Fitting a minibinder to a DinB-like protein

The target is a DinB-like domain-containing protein from Leptonema. Its site combines polar helical residues (His55, His56, His164, His168), a hydrophobic patch (Met64, Leu148, Phe149, Phe160) and several arginines and lysines.

Target sequence: MRSLPVIVFSKNKAELVEQIDRVHRELAEFYKELPLDRMLVPADPMGWSARKNLHHIASTNRTMARYIGLPVWVLRMMGRPANASLTVEQIVPTNRPHITDHGTYRTGRTLDAKRLDRDINDLLESARMLAAAIEGKTEEQLDSLKSLFGGMTLRMFAHFVLKHSVYHSNVVRFRMENR

Starting binder, 74 residues: MDDDDERIRRRLELYFELFDLVFDKFDYDDDDFDDDGDPDPSHDDVEFEIILILFVADFLDEDQLEQLVRYLER

Co-folded model of the target and the binder:
Amino acid sequence: MRSLPVIVFSKNKAELVEQIDRVHRELAEFYKELPLDRMLVPADPMGWSARKNLHHIASTNRTMARYIGLPVWVLRMMGRPANASLTVEQIVPTNRPHITDHGTYRTGRTLDAKRLDRDINDLLESARMLAAAIEGKTEEQLDSLKSLFGGMTLRMFAHFVLKHSVYHSNVVRFRMENR
Amino acid sequence: MDDDDERIRRRLELYFELFDLVFDKFDYDDDDFDDDGDPDPSHDDVEFEIILILFVADFLDEDQLEQLVRYLER
């Protein structure tokens, strides 16, 4: 299967927007290559299907884009970043059993190609929303405004969201390769 | 020796878990839905609830955050 991207630190806004777009285009190609008859099959014994992971990434990107896109005065009212010195390398996916091993979606159906195309377009649109939210901030704002989660800067939070997208896609890849 | 690094790693692991749980709990997408043309008619309400929970979680220490994660796993 296709090798998935590694998230690297983007030092400026243009590089971050490019990485958001490129990473999600590569993930879109990965999901297009998956066998349709296995997209809805839960991981054994209890885990999310590939389609559930795809939907989760898109929903997360969209929700976090809306937070990052809040007016600057609103974000400043939420306080200062607590973890301003956090590095991209310190954002590590869990190496414990995945929380997705606790949830399964029942399915006996095969995902059709038109529905997969719609889900992939939703992913790409969610990434565009995230990139647009980042684009709407200045470099100073990306480093001085607090994220929702963990007290990261908005810049580092965008890298967290990127790593989250890749993490869930690697879970899918691993399970597809190791049935 | 790197107690701060270990605390940060534990906290980030809990953030990854919380993301999955909160989105799973409020991310109502039935993956066997026939497309009747309207998959998320009120995403704004769900997204607000998710943002609120994640905002509250930012005030928790690692033990409290773990308790929240365990509660949501029920």

All structures and binding outcomes here are computed, and none has been tested experimentally. Each variant makes substitutions in the parent, the best binder so far, and is compared with it.

Problem. Binder helix 1 residues Ile8 and Glu13 graze target Leu86 and Thr94, respectively. Are glutamate in place of Ile8 and glutamine in place of Glu13 expected to increase affinity?

Solution. No change is expected, so the parent stays. Glu8 hydrogen-bonds to target Asn83, while Gln13 remains peripheral. Both positions probably contribute little here.

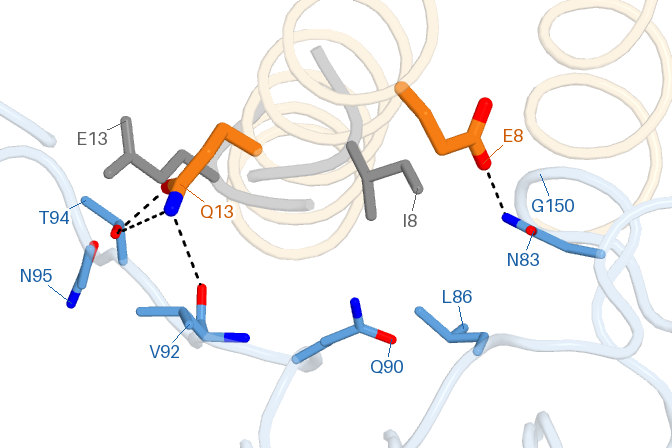
Glu8 and Gln13 near target Asn83, Leu86 and Thr94, with old side chains gray, new ones orange and target residues blue. Dashes in these pictures mark polar contacts in a single prediction; some don't hold up in repeat predictions, and the text doesn't count them.

Problem. Would tyrosine in place of Glu13, with leucine in place of Glu73 in helix 3, be a predicted gain or loss? Glu73 has no lasting target contact.

Solution. Neither is predicted, and the parent stays. Tyr13 rests on target Pro93 and Leu73 finds no partner. One added contact at the rim apparently counts for little.

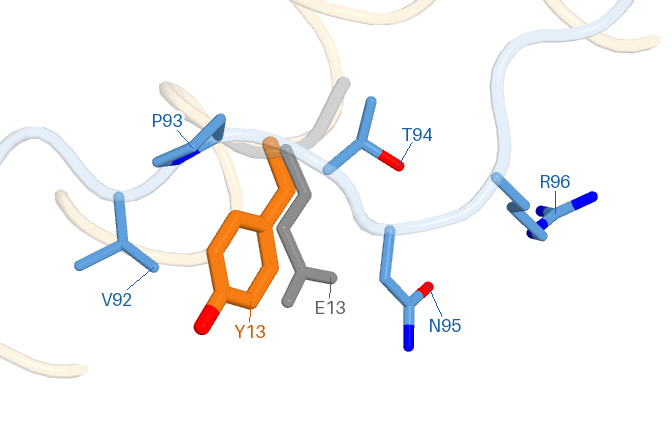
Tyrosine in place of Glu13, near target Pro93 and Thr94.

Problem. Assume leucine in place of Phe16 and tyrosine in place of both Phe23 and Phe33. Phe16 lies against target residues including Pro93 and Phe160, Phe23 covers target His56, Ser59, Thr60 and Thr63, and loop residue Phe33 brushes target Arg109. Is binding predicted to drop?

Solution. No, it is predicted to stay level, and the parent stays. The binder shifts, Leu16 and Tyr23 touch fewer residues, and Tyr33 meets target Arg51. Position 16 seems not to need a ring.

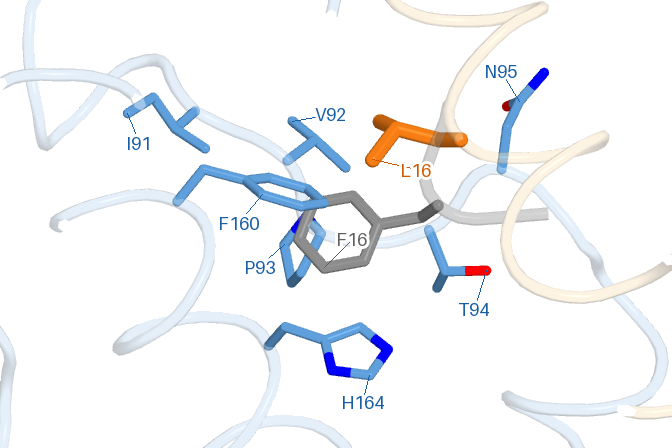
Leucine in place of Phe16, near target Pro93, Thr94 and Phe160.

Problem. Characterise the predicted outcome of alanine in place of both Asp29 and Asp32, with glutamate in place of Asp30. These binder loop residues only skim target Tyr105, Arg106 and Arg51, respectively.

Solution. Binding is predicted to be unchanged; the parent stays. The alanines make little contact. Glu30 reaches target Tyr105 and the Arg106 backbone, but repulsion from target Asp101 may offset this.

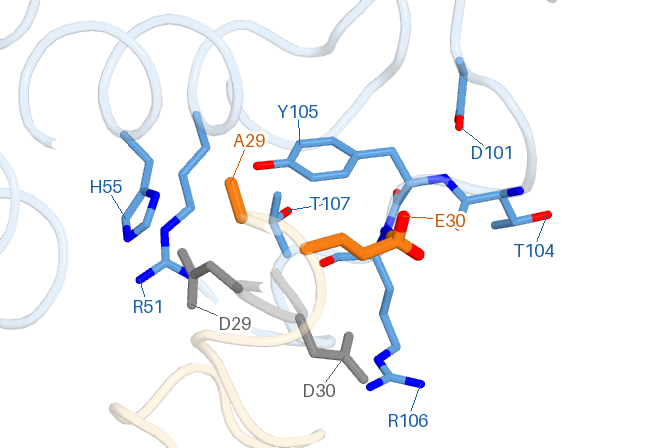
Glu30 and Ala29 near target Asp101, Tyr105 and Arg106.

Problem. In helix 1, Tyr15 touches target Phe149 and hydrogen-bonds to the target's Gly150 backbone, beside the broadly packed Phe16. Would leucine in place of Tyr15 and threonine in place of Phe16 make predicted binding worse or better?

Solution. It is predicted to be better, and this variant becomes the parent. Leu15 keeps target Phe149, while Thr16 touches target Phe160 and hydrogen-bonds to the target's Pro93 backbone. Smaller side chains may let the helix settle, though neither substitution is tested alone.

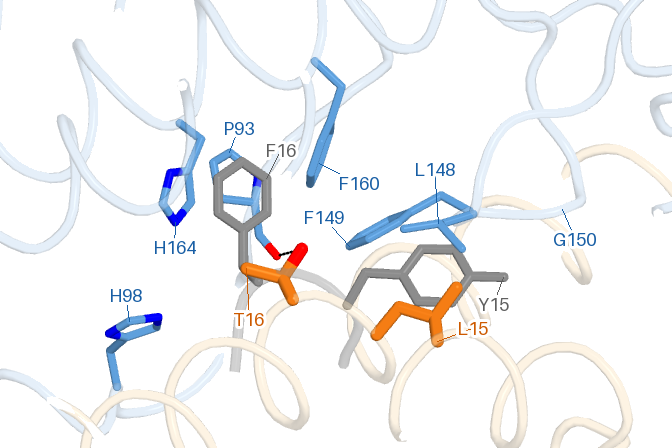
Thr16 and Leu15 near target Pro93, Phe149 and Phe160.

Problem. Binder Leu12 now touches target Ile91 and Phe149, and Phe23 touches target Trp48, His56 and Ser59. True or false: isoleucine in place of Leu12, with valine in place of Phe23, changes predicted binding very little.

Solution. True, so the parent stays. Ile12 reaches target Met152 and Phe160, while the shorter Val23 keeps only target His56. A gain and a loss could be cancelling.

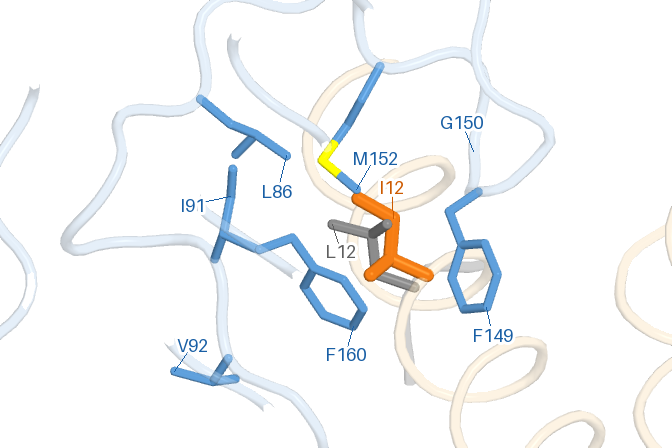
Isoleucine in place of Leu12, near target Met152 and Phe160.

Problem. Are isoleucine in place of Arg9 and tryptophan in place of Leu54 expected to increase affinity? Arg9 grazes target Leu86 and Gln90; Leu54, in helix 2, sits against target Leu148 and Phe149.

Solution. No, a decrease is expected, and the parent stays. Ile9 meets target Leu86 and Trp54 adds target Met64 and Phe157, but contacts elsewhere disappear. The bulky ring may push helix 2 out of position.

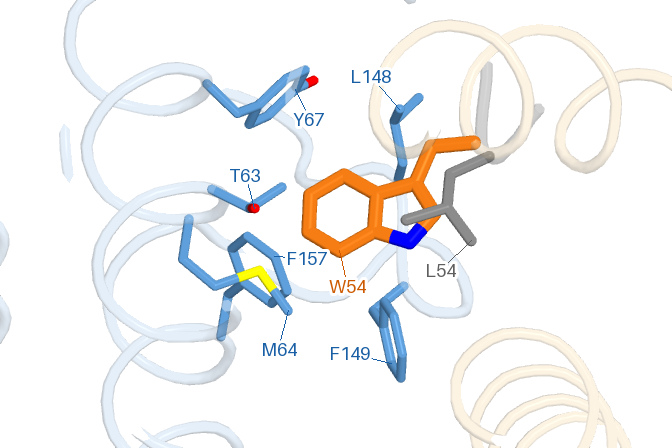
Tryptophan in place of Leu54, near target Met64, Leu148 and Phe149.

Problem. Would phenylalanine in place of Leu12, with tryptophan in place of Arg70, be a predicted gain or loss? Leu12 touches target Ile91 and Phe149, and Arg70, in helix 3, lies near the like-charged target Arg96.

Solution. A predicted loss; the parent stays. Phe12 meets target Val92 and Met152, Trp70 finds no partner, and binder Thr16 loses its hydrogen bond. A ring at position 12 may crowd helix 1, though Trp70 could share the blame.

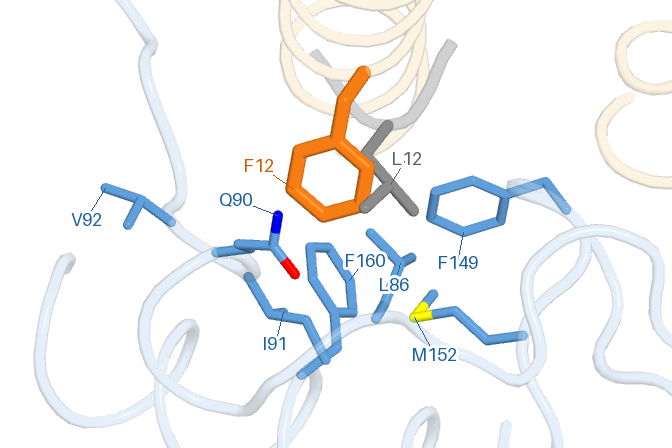
Phenylalanine in place of Leu12, near target Val92 and Met152.

Problem. Assume isoleucine in place of both Asp27 and Asp36, with leucine in place of Phe33. The aspartates brush target Ser59 and Arg118, while Phe33 contacts target His55 and Arg109. Is binding predicted to drop?

Solution. No, it is predicted to hold level, and the parent stays. None of the new residues keeps a lasting contact, suggesting that these loop positions carry little in this pose.

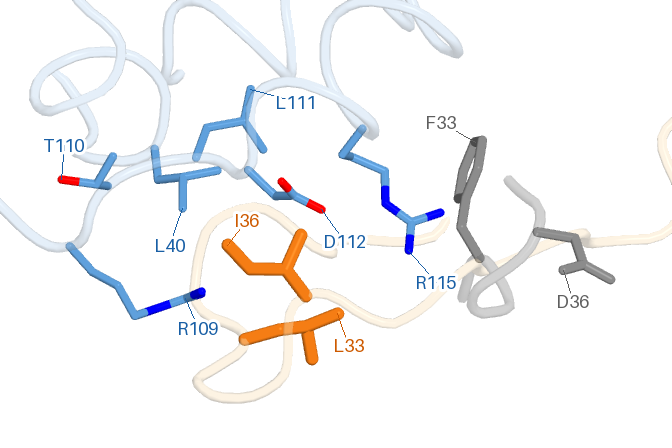
Leu33 and Ile36 near target Arg109 and Arg115, with the parent laid onto the new pose.

Problem. Characterise the predicted outcome of glutamine in place of Glu13, isoleucine in place of Asp30 and serine in place of Glu47. Glu13 hydrogen-bonds to target Asn95. Asp30 forms a salt bridge with target Arg51, as does Glu47, in helix 2, with target Arg62 and Arg66.

Solution. Binding is predicted to improve, making this the new parent. The binder shifts: Gln13 touches target Thr94, Ile30 lies against target Arg51, Lys52 and His55, and Ser47 hydrogen-bonds to target Thr63 and Arg66. Close packing and hydrogen bonds may outweigh exposed salt bridges, but the credit cannot be divided.

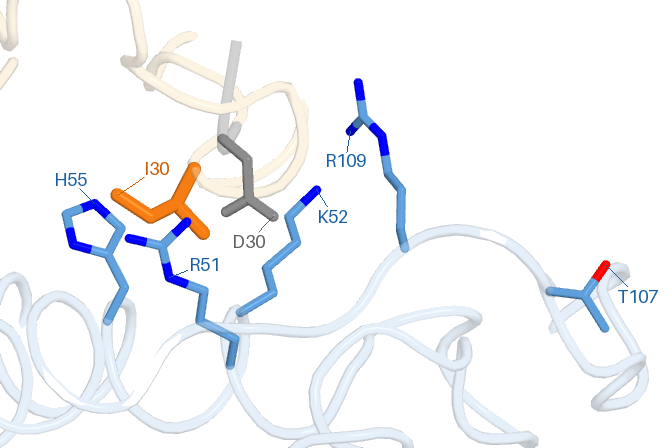
Isoleucine in place of Asp30, near target Arg51, Lys52 and His55.

Problem. Would arginine in place of Tyr28 and aspartate in place of His43 make predicted binding worse or better? Loop residue Tyr28 rests on target His55, while His43 has no regular partner.

Solution. It is expected to be worse, so the parent stays. Neither new residue holds a contact. Losing the ring against target His55 and adding positive charge near a basic surface are plausible causes.

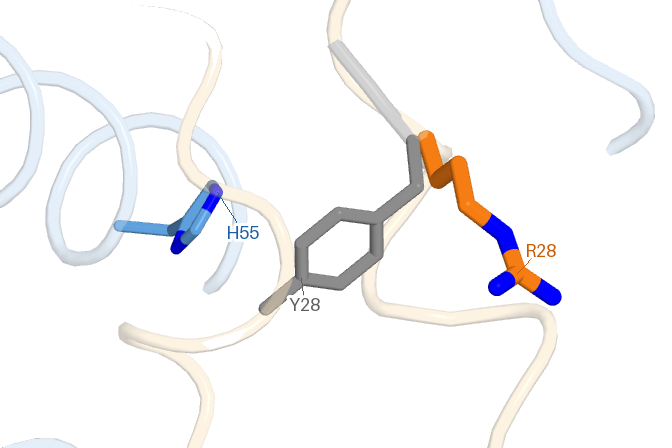
Arginine in place of Tyr28, near target His55.

Problem. True or false: tyrosine in place of Phe23, threonine in place of Asp34 and phenylalanine in place of Leu54 change predicted binding very little. Phe23 touches target His56, Ser59 and Thr60, Asp34 grazes target Arg115, and Leu54 touches target Leu148 and Phe149.

Solution. False; predicted binding deteriorates sharply, and the parent stays. Tyr23 loses target Thr60, Thr34 remains peripheral, and Phe54 gains no partners. Tyr23 was tolerated earlier, so suspicion falls on another ring at position 54, without proof.

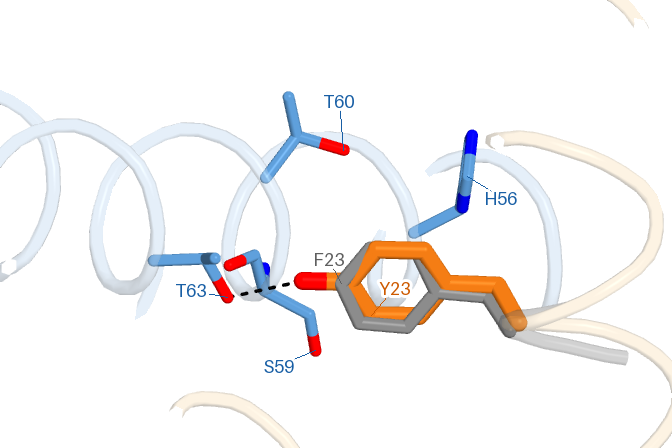
Tyrosine in place of Phe23, near target His56, Ser59 and Thr60.

Problem. Are asparagine in place of Asp58 and methionine in place of Leu65 expected to increase affinity? Asp58, in helix 2, forms a salt bridge with target Lys146; Leu65, in helix 3, has no lasting target contact.

Solution. No, a decrease is expected, and the parent stays. Met65 finds no partner. Asn58 touches target Met78 and hydrogen-bonds to the target's Leu148 backbone, which apparently cannot replace the charge pair.

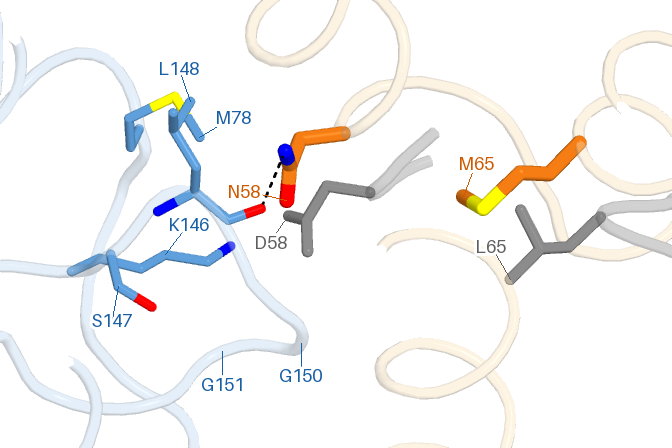
Asn58 near target Met78, Lys146 and Leu148, in the variant also carrying Met65.

Problem. Would asparagine in place of Asp58, the partner of target Lys146, be a predicted gain or loss alongside isoleucine in place of Leu21, which makes no regular target contact?

Solution. A loss is predicted; the parent stays. Ile21 reaches target Ile99, but the binder shifts and its Asp20 loses a hydrogen bond to target His168. Both Asn58 variants suffer, pointing to the missing salt bridge.

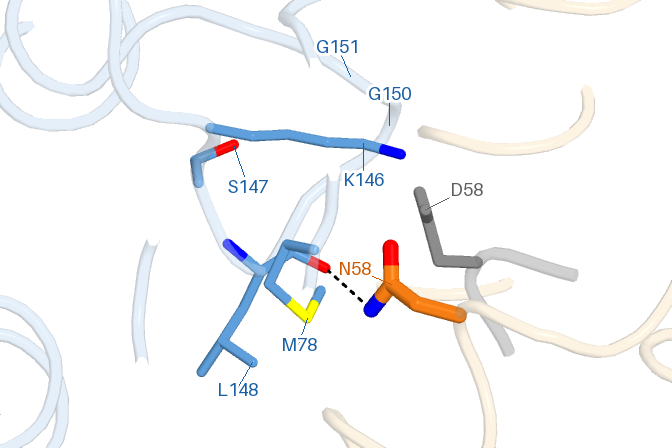
Asparagine in place of Asp58, near target Lys146 and Leu148.

Problem. Assume valine in place of Arg9, isoleucine in place of Leu12 and lysine in place of Glu73. Arg9 has no lasting contact, Leu12 touches target Ile91, and Glu73 pairs with target Arg96. Is binding predicted to drop?

Solution. No, it is predicted to stay level, and the parent stays. Val9 meets target Leu86, and Ile12 meets target Met152 and Phe160. This packing may offset repulsion between Lys73 and target Arg96.

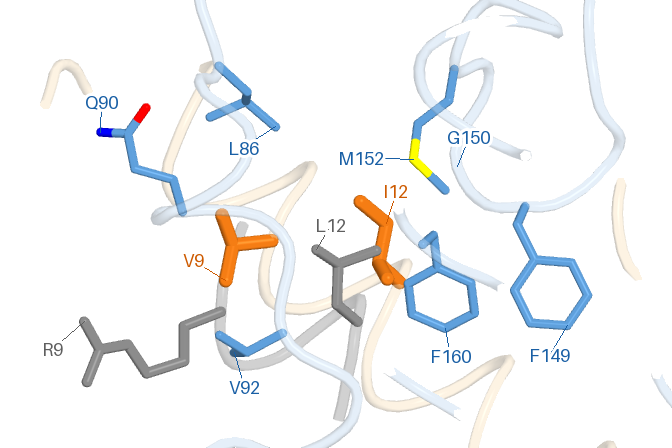
Ile12 and Val9 near target Leu86, Met152 and Phe160.

Problem. Characterise the predicted outcome of isoleucine in place of Leu12 and methionine in place of Phe19. Leu12 touches target Ile91, and Phe19 nestles among target His56, Thr60, Met64, Phe149 and His164.

Solution. Predicted binding improves, and this becomes the parent. Ile12 again reaches target Met152 and Phe160, while Met19 trades target His56 for Phe160. Flexible methionine may fit the pocket better, perhaps helped by Ile12, whose earlier variants were level.

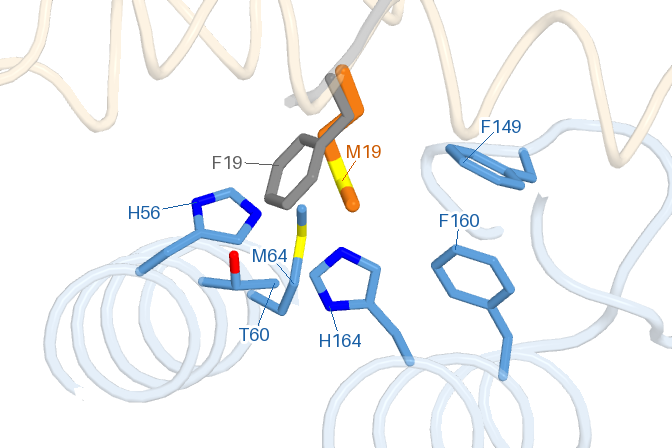
Methionine in place of Phe19, near target Met64, Phe149, Phe160 and His164.

Problem. Would tyrosine in place of Leu15 and lysine in place of Glu17 make predicted binding worse or better? Leu15 touches target Phe149, while Glu17 hydrogen-bonds to target Thr94 and forms a salt bridge with target Arg96.

Solution. It is predicted to be much worse, and the parent stays. No reliable binding arrangement emerges, so the new contacts are unknown. Since the starting binder accommodates Tyr15, reversing the charge beside target Arg96 is the likelier cause.

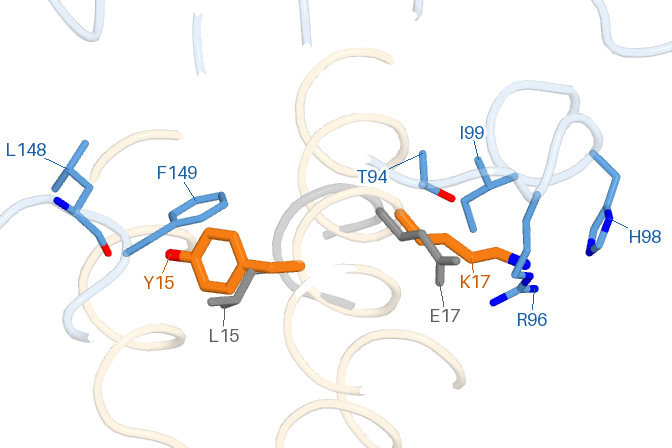
Lys17 and Tyr15 near target Arg96 and Phe149, with the variant laid onto the parent's pose.

That parent is the best design overall, carrying Ile12, Gln13, Leu15, Thr16, Met19, Ile30 and Ser47. Its interface is modelled with confidence, and it is predicted to bind far better than the starting binder.

Final binder: MDDDDERIRRRIQLLTELMDLVFDKFDYDIDDFDDDGDPDPSHDDVSFEIILILFVADFLDEDQLEQLVRYLER

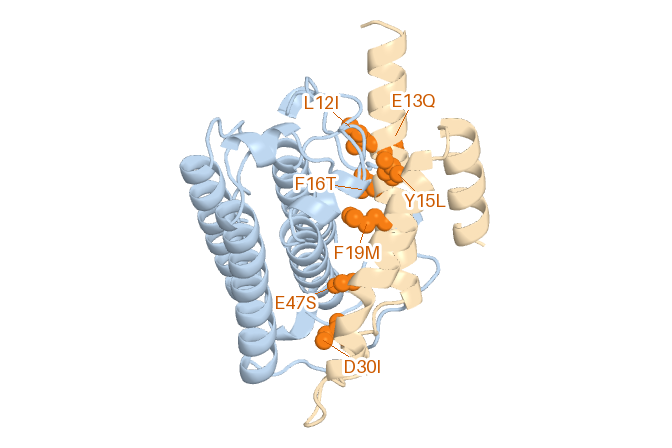
The final complex, with the target pale blue, the binder pale orange and substituted side chains as orange spheres.

Against this target's hydrophobic patch, the predictions favor moderately sized binder side chains: Ile12, Leu15, Met19 and Leu54, with a small Thr16 beside them. They favor Ile30 against target Arg51, Lys52 and His55, Tyr28 on target His55, and a short, polar Ser47 by target Thr63 and Arg66.

They also favor keeping binder Glu17 and Asp58 opposite target Arg96 and Lys146. Binder Asp20, which hydrogen-bonds to target His56, His164 and His168, looks central but is never varied. Although every variant combines substitutions, the predictions argue against rings at binder positions 12 and 54, positive charges at 17 and 28, and a neutral amide at 58.